Binder replacements at the interface with a single-stranded DNA-binding protein

The target is the single-stranded DNA-binding protein of a Chloroflexota bacterium.

Target sequence: MLNKCQIIGHLGADPEMRNSASGALVATFNVAVNYWFRDSDGASQEQTEWYSVVVSGREAELCQQYLFKGSRVYCEGPNRTRQYQTQEGELRYVTELYARSVKFLSPRSASPGTGPSESSFESDGAEPF

Starting minibinder sequence: SRRYRRELLERLERARDYLLKLYDRVAREAGDSPAGQRMMELLLRMIVAVSDMIEAVEEAEDQ

Computed backbone of the complex, before any changes:
Amino acid sequence: MLNKCQIIGHLGADPEMRNSASGALVATFNVAVNYWFRDSDGASQEQTEWYSVVVSGREAELCQQYLFKGSRVYCEGPNRTRQYQTQEGELRYVTELYARSVKFLSPRSASPGTGPSESSFESDGAEPF
Amino acid sequence: SRRYRRELLERLERARDYLLKLYDRVAREAGDSPAGQRMMELLLRMIVAVSDMIEAVEEAEDQ
Repeated sequence: MLNKCQIIGHLGADPEMRNSASGALVATFNVAVNYWFRDSDGASQEQTEWYSVVVSGREAELCQQYLFKGSRVYCEGPNRTRQYQTQEGELRYVTELYARSVKFLSPRSASPGTGPSESSFESDGAEPF
Repeated sequence: SRRYRRELLERLERARDYLLKLYDRVAREAGDSPAGQRMMELLLRMIVAVSDMIEAVEEAEDQ
């Protein structure tokens, strides 16, 4: 049986840190993943999917050190759905990626909110590879 | 040596940055096509592998 989700995206906020019942460190954070695609009419579309990520142990410690709002990250691990009750007694379900592997992918130094001015056309260069 | 490992880390980080740029361009320009999806998958494998190399070099530096 295989349950393996792989995502690459950006944190929406700093990780939240806590300890499990056994005392292990746990980090939780949400990752935004962007998609571009064409619909059936040929129109270009963009969609953002949000993934709840849970990391424990040594990887959680590294998440605390290296991740913050806007950080780029790769997460890999099983998706698991769990249930909980709200204060009003309603049953709710949440799906979380329990990341067994996290790669910290620093953003480039280019400004994130500013697209580069593409004044140079590139051109020519038939690159053999 | 310590200098060799530092230079290797810098090259690996630059390589990963270039792979991330390619990944982003393919995702934006062709991400909904089968060829684009295959390229993104291959690029992601390379990004993860380079990240593993960086970790291995960092681990050796701590010794």

All structures and binding outcomes described here are computational predictions, not measurements.

The first variant carries p.Asp24His, p.Val48Ile and p.Glu55Lys. In the starting binder, which serves as the baseline, Asp24 and Glu55 form salt bridges with target Arg72 and Lys103, and Val48 rests on target Tyr74. Relative to the baseline, the replacements seem to strongly disfavor predicted complex formation. No reliable binding mode emerges, plausibly because both acids are lost and a lysine now faces a lysine.

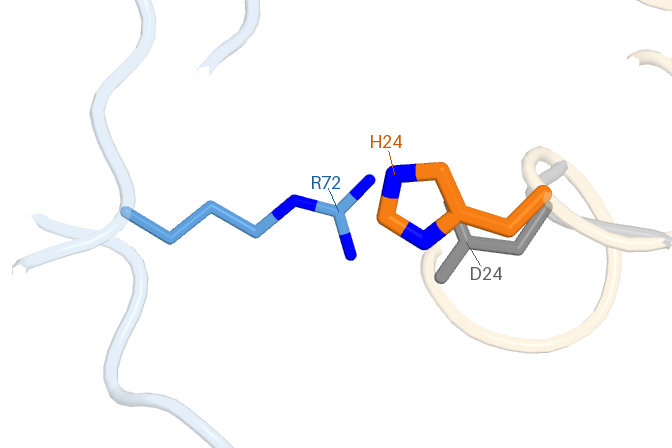
Replacement p.Asp24His near target Arg72, overlaid on the baseline pose, with the old side chain gray, the new one orange and target residues blue. Each close-up shows one of several predicted models, with close polar atoms joined by dashes; a bond that most other predictions lack is treated as absent in the text.

Replacements p.Ala27Met, p.Val48Ile and p.Ser51Ala alter residues that respectively graze target Trp36 and lie against target Tyr74 and Lys103. The set greatly weakens predicted binding. The binder shifts, keeping similar contacts at these positions and gaining others with target Pro128 and Phe129. The contacts do not explain the loss.

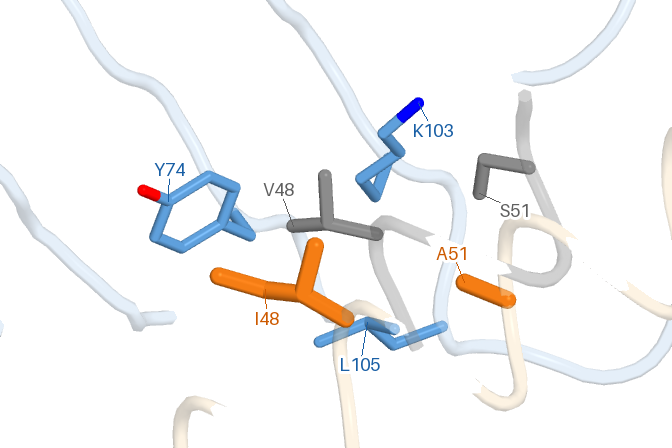
Replacements p.Val48Ile and p.Ser51Ala with target Tyr74, Lys103 and Leu105.

In the first helix, p.Lys21Arg, p.Asp24Glu and p.Arg28Met change a residue with no steady partner, the acid paired with target Arg72, and a light contact with target Trp36. Their net effect is to reduce modelled binding sharply. Met28 settles on target Trp36, but the salt bridge disappears and binder Tyr23 leaves target Ile8. The longer acid may fit poorly despite retaining its charge.

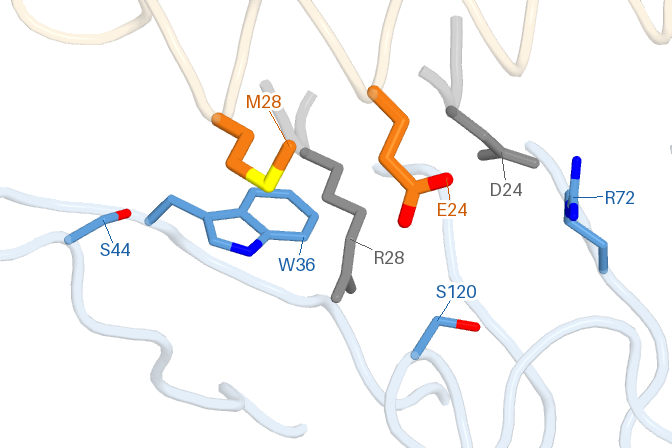
Replacements p.Arg28Met and p.Asp24Glu with target Trp36, Ser44 and Arg72.

The next variant combines p.Leu20Ile, at a contact with target Leu105, with p.Ser51Glu and p.Glu55Asn, both at contacts with target Lys103. It is highly unfavorable for predicted binding, and the binder cannot be placed with confidence. Branching near the backbone may spoil the fit at position 20, and an acid at 51 may not substitute for the one removed at 55.

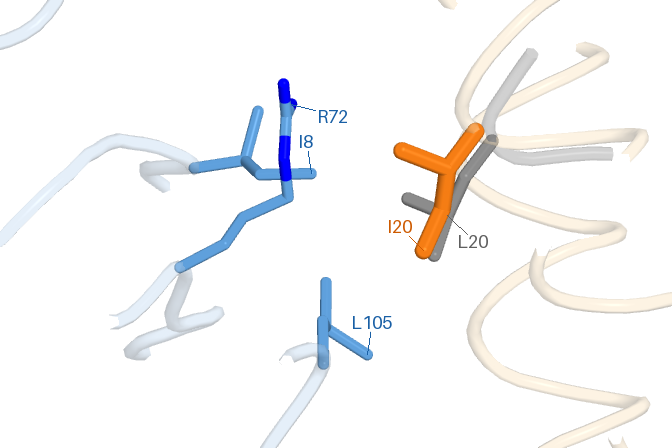
Replacement p.Leu20Ile with target Ile8, Arg72 and Leu105.

Another variant introduces p.Asp17Thr, p.Asp32Ala and p.Leu44Phe. Binder Asp17 has no stable contact, Leu44 meets target Tyr74, and the loop residue Asp32 lies against target Phe37 while hydrogen bonding to the backbone of target Arg38. The model suggests that these changes strongly disfavor complex formation. Ala32 touches target Trp36 and Phe37, and Phe44 spreads across target Gln6, Ile7, Ile8 and Tyr74. The added packing may not repay the loss of the hydrogen bond and of binder Tyr23's contact with target Ile8.

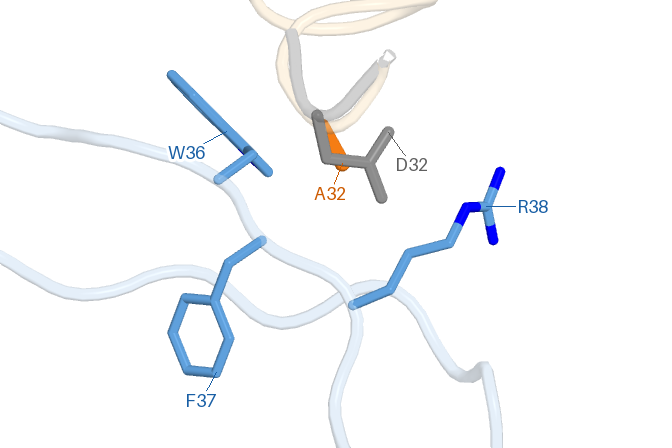
Replacement p.Asp32Ala with target Trp36, Phe37 and Arg38, the old binder overlaid on the new pose.

Replacements p.Asp32Asn, p.Val48Phe and p.Glu55Asp affect the same loop contact, the packing against target Tyr74 and the salt bridge to target Lys103. They severely weaken predicted binding, leaving no dependable pose. The phenyl ring may crowd target Tyr74, while the shorter acid may fall short of the lysine.

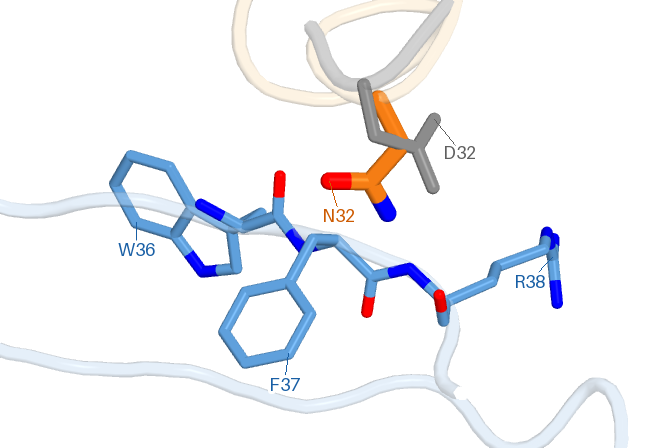
Replacement p.Asp32Asn with target Trp36, Phe37 and Arg38, overlaid on the baseline pose.

With p.Ala27Pro, p.Arg28Glu and p.Glu55Met, two marginal contacts with target Trp36 change along with the bridge to target Lys103. The result is reduced binding in the model. Pro27 sits against target Trp36, Glu28 finds no partner, Met55 only brushes target Phe104 and Arg108, and binder Asp32 loses its hold. Helix strain from proline and the missing charge pair are both plausible causes.

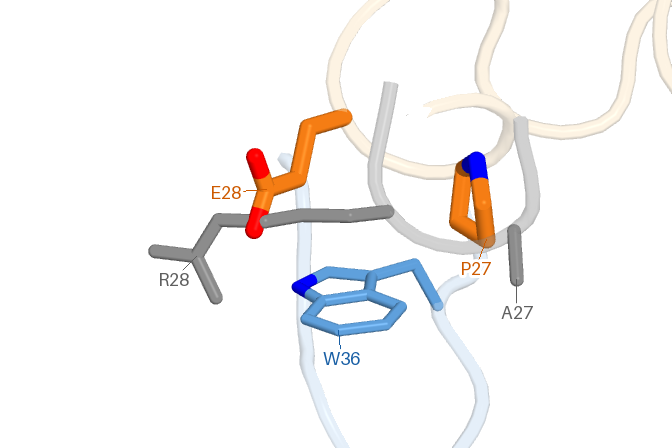
Replacements p.Ala27Pro and p.Arg28Glu with target Trp36.

The combination p.Ala27Leu, p.Leu44Asn and p.Val48Ile alters the light touch on target Trp36 and both residues covering target Tyr74. It is very unfavorable for computed binding. No trustworthy arrangement is found, perhaps because polar asparagine is costly to bury against an aromatic surface.

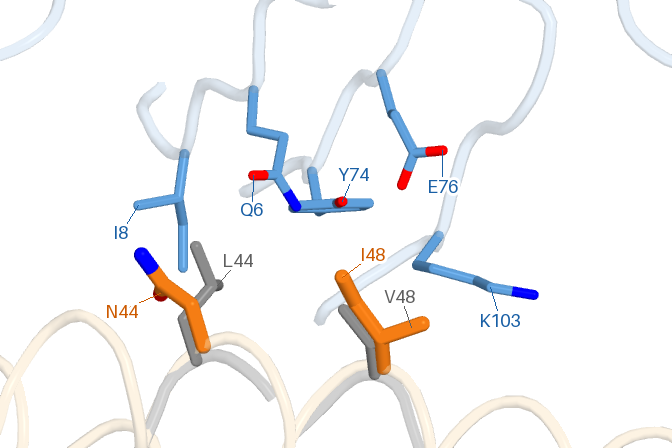
Replacements p.Val48Ile and p.Leu44Asn with target Ile8, Tyr74 and Lys103, overlaid on the baseline pose.

Replacements p.Glu10Arg and p.Glu13Tyr change two residues without steady target contacts, and p.Ser51Ala changes one beside target Lys103. Relative to the baseline, they seem to favor predicted complex formation. In the shifted pose, Arg10 remains free, Tyr13 grazes target Arg108 and Ala51 still meets target Lys103. Alanine may stabilize the helix and suit the lysine's aliphatic stem, but it also appeared in a much poorer variant, so credit cannot be assigned. All three replacements pass into the new baseline.

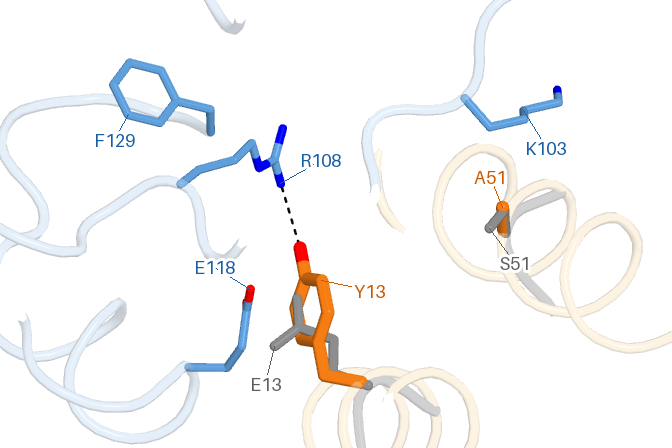
Replacements p.Ser51Ala and p.Glu13Tyr with target Lys103 and Arg108, the old binder overlaid on the new pose.

On this baseline, p.Asp24Phe, p.Leu44Ala and p.Glu58Asp alter a salt bridge to target Arg72, a contact with target Tyr74 and a salt bridge to target Arg108. Together they have essentially no effect on predicted binding. Phe24 lies against target Trp36 and Arg72, Ala44 just reaches target Ile8, and Asp58 disengages. The aromatic packing and a new hydrogen bond from binder Arg16 to the backbone of target Phe104 may offset the losses. The baseline is unchanged.

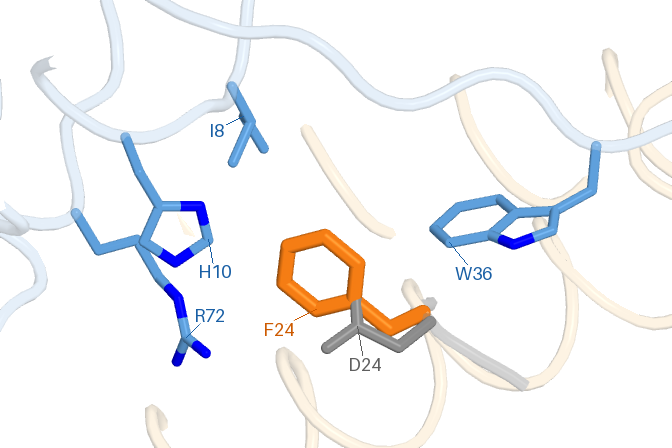
Replacement p.Asp24Phe with target Ile8, His10, Trp36 and Arg72.

The set p.Arg6His, p.Ala27Met and p.Asp32His involves a noncontacting residue, an alanine now resting on target Trp36, and the loop contact with target Phe37 and Arg38. Its effect is to lower expected binding. Met27 stays on target Trp36, but His32 makes no lasting contact, so release of the loop is a likely contributor.

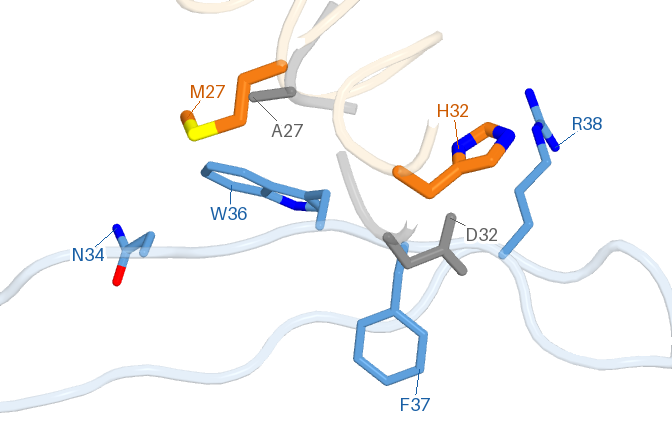
Replacements p.Asp32His and p.Ala27Met with target Trp36, Phe37 and Arg38.

Replacements p.Tyr13Thr, p.Arg16His and p.Arg28Ala shorten side chains that respectively brush target Arg108 and lean on target Leu105 and Trp36. They are strongly unfavorable for predicted binding, and the binder's position becomes uncertain. The first helix probably loses reach at several points at once.

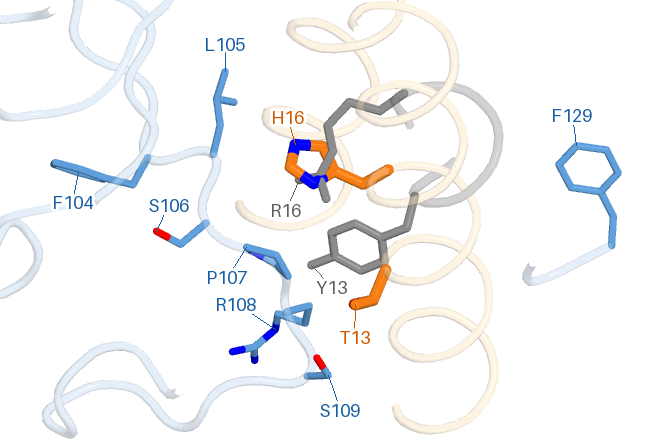
Replacements p.Arg16His and p.Tyr13Thr with the target segment from Phe104 to Ser109.

Next, p.Arg6Glu changes a residue without target contacts, p.Asp32Gly removes the side chain beside target Phe37 and Arg38, and p.Leu44Ile reshapes a contact with target Tyr74. Compared with the baseline, the variant appears to disfavor complex formation in the model. Ile44 touches target Ile8 as well as Tyr74, whereas Gly32 only skims target Trp36 and Phe37. A more flexible loop without its hydrogen bond could account for the decline.

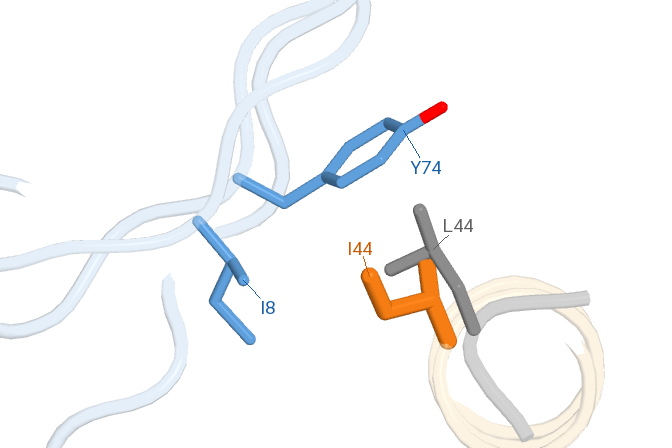
Replacement p.Leu44Ile with target Ile8 and Tyr74.

Replacements p.Tyr23Leu, p.Val48Lys and p.Ala51Trp alter residues seated on target Ile8, Tyr74 and Lys103. They greatly weaken computed binding, and no credible pose remains. A charge within the hydrophobic patch and a bulky indole in place of a methyl group could each be disruptive.

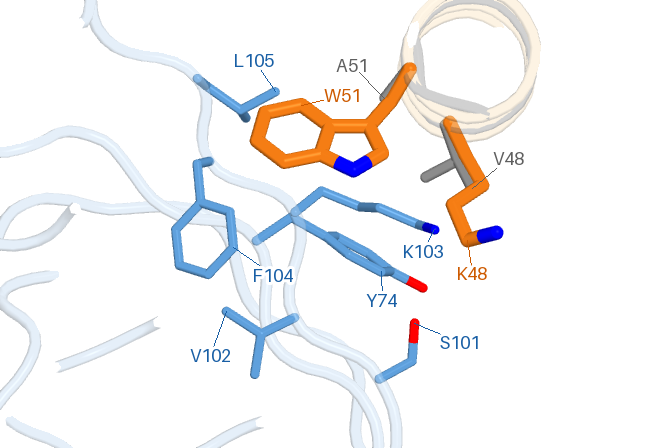
Replacements p.Ala51Trp and p.Val48Lys with target Tyr74 and Lys103, overlaid on the baseline pose.

In p.Leu20Phe, p.Asp32His and p.Asp52Phe, the original leucine contacts target Arg72 and Leu105, Asp32 holds target Phe37 and Arg38, and Asp52 pairs with target Lys103. The overall effect is a steep drop in predicted binding, with no well-defined complex. Two polar anchors are removed, and the ring at position 20 may be too large.

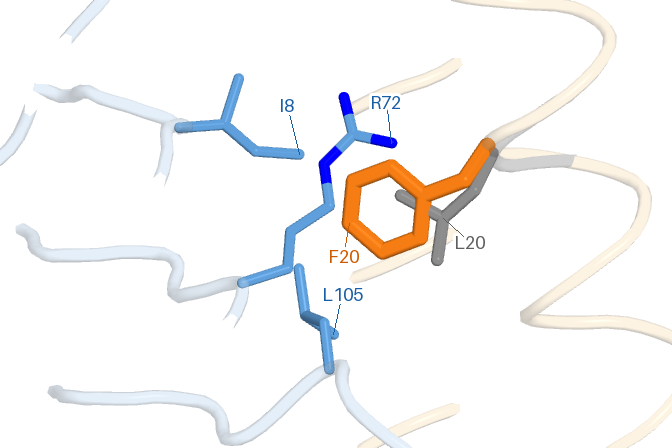
Replacement p.Leu20Phe with target Ile8, Arg72 and Leu105, overlaid on the baseline pose.

The same p.Leu20Phe recurs with p.Arg6Ile, at a noncontacting position, and p.Glu55Ile, at the other acid paired with target Lys103. This set is highly unfavorable for modelled binding and again yields no reliable placement. The repetition casts suspicion on Phe20, although both variants also sacrifice a salt bridge.

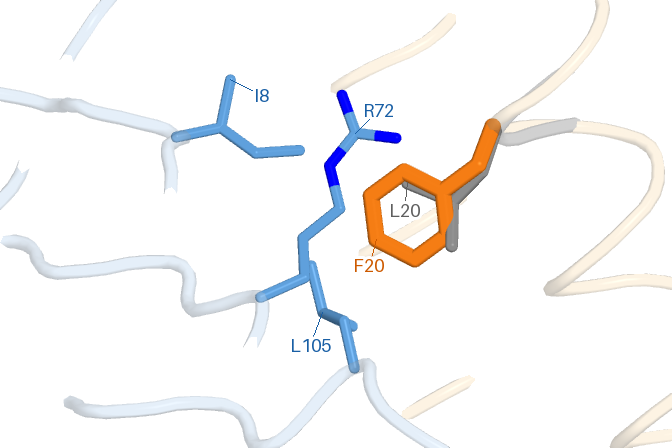
Target Ile8, Arg72 and Leu105 around p.Leu20Phe, with this variant overlaid on the baseline pose.

Replacements p.Arg10Glu, p.Tyr13Phe and p.Ala51Pro change a free residue, a faint contact with target Arg108 and the methyl group against target Lys103. They are predicted to strongly disfavor complex formation. Glu10 and Phe13 reach target Phe121, and binder Asp32 pairs with target Arg38, but the first helix loses contacts with target Ile8, Trp36 and Arg72. Proline may distort the second helix and so displace the binder.

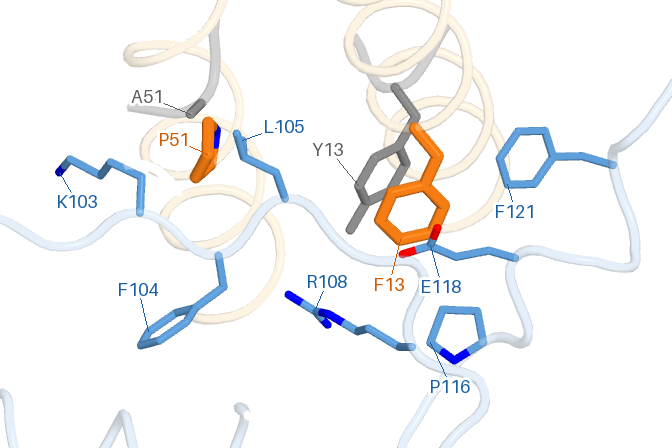
Replacements p.Ala51Pro and p.Tyr13Phe with target Lys103, Arg108, Glu118 and Phe121.

Another variant combines p.Ala15Arg, p.Arg16Leu and p.Glu58Tyr. Binder Ala15 has no steady partner, Arg16 lies on target Leu105, and Glu58 forms a salt bridge with target Arg108. The combination improves predicted binding and becomes the baseline. Arg15 stays free, while Leu16 and Tyr58 pack against their predecessors' partners. As the binder shifts, its Tyr13 gains target Ser106 and Pro107 and its Leu20 gains target Ile8, while its Tyr23, Asp24 and Ala27 loosen from target Ile8, Arg72 and Trp36. Leucine plausibly matches target Leu105 better than arginine does, and tyrosine offers target Arg108 a flat surface, but neither effect is isolated.

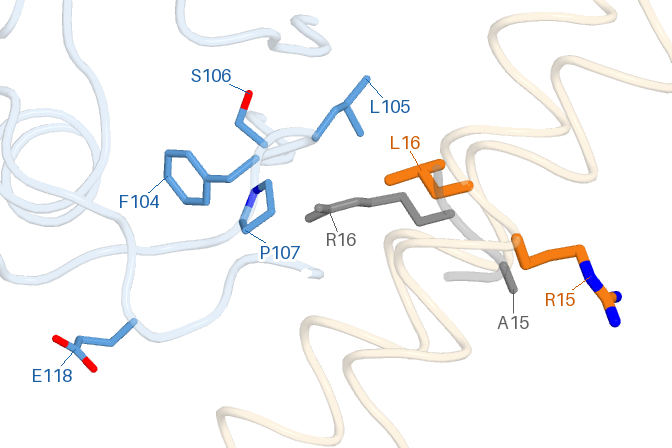
Replacements p.Arg16Leu and p.Ala15Arg with target Phe104, Leu105, Ser106 and Pro107.

Replacements p.Tyr13Phe, p.Ala27Ile and p.Tyr58Ser alter a ring lying on target Ser106, Pro107 and Phe121, a slight contact with target Trp36, and the ring against target Arg108. Their effect is to reduce expected binding greatly. Phe13 contacts target Leu105 through Pro107 and Ile27 meets target Trp36, but Ser58 scarcely reaches target Arg108. Binder Leu20 leaves target Leu105, and hydrogen bonds to target Trp36 and Ser44 vanish. Losing the ring at 58 and adding bulk at 27 may together unseat the binder.

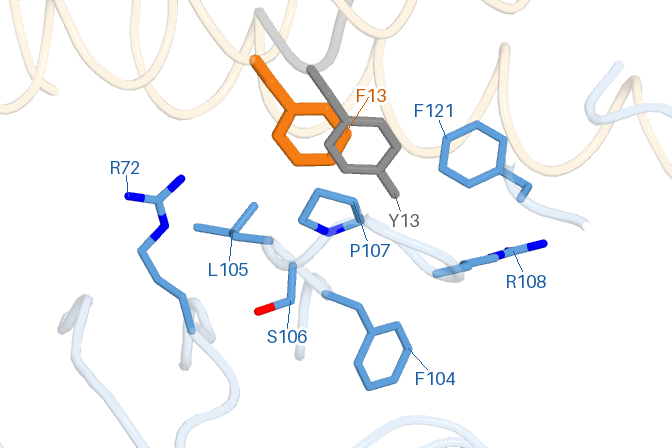
Replacement p.Tyr13Phe with target Leu105, Ser106, Pro107 and Phe121.

The best design overall carries p.Glu10Arg, p.Glu13Tyr, p.Ala15Arg, p.Arg16Leu, p.Ser51Ala and p.Glu58Tyr. It is predicted to bind better than the starting design, and its interface is modelled with confidence.

Final sequence: SRRYRRELLRRLYRRLDYLLKLYDRVAREAGDSPAGQRMMELLLRMIVAVADMIEAVYEAEDQ

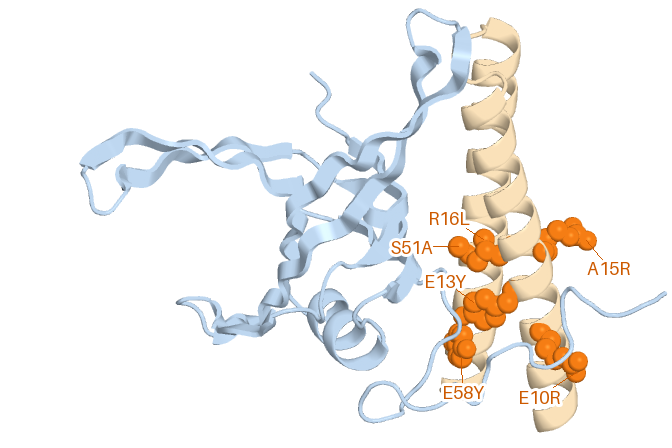
The final complex, with the target pale blue, the binder pale orange and side chains that differ from the start as orange spheres.

The predictions favor a binder with a hydrophobic center and polar anchors, although every positional preference is inferred from grouped replacements. Moderately sized aliphatic side chains form the center: Leu16 on target Leu105, Leu20 on target Ile8, Arg72 and Leu105, and Leu44 and Val48 on target Tyr74. Tyrosines suit the edge, with Tyr13 on target Ser106, Pro107 and Phe121, and Tyr58 on target Arg108. Target Lys103 is best served by a small residue at 51 and an acid at 52. Binder Glu55 also seems worth keeping, since every variant replacing it fares worse, though it is not among the final design's main contacts. At the loop end, Asp32 forms a salt bridge with target Arg38, supported by a hydrogen bond from Asp24 to target Trp36, packing of Arg28 on that same ring, and backbone hydrogen bonds linking binder Arg28 and Glu29 to target Ser44 and Arg38.

The predictions disfavor sets that replace binder Leu20, Asp32 or Val48, remove the acids near target Lys103, enlarge Ala27 or Ala51, or put proline in a helix. The salt bridges to target Arg72 and Arg108 appear dispensable when packing takes their place, but added contacts alone do not ensure better predicted binding.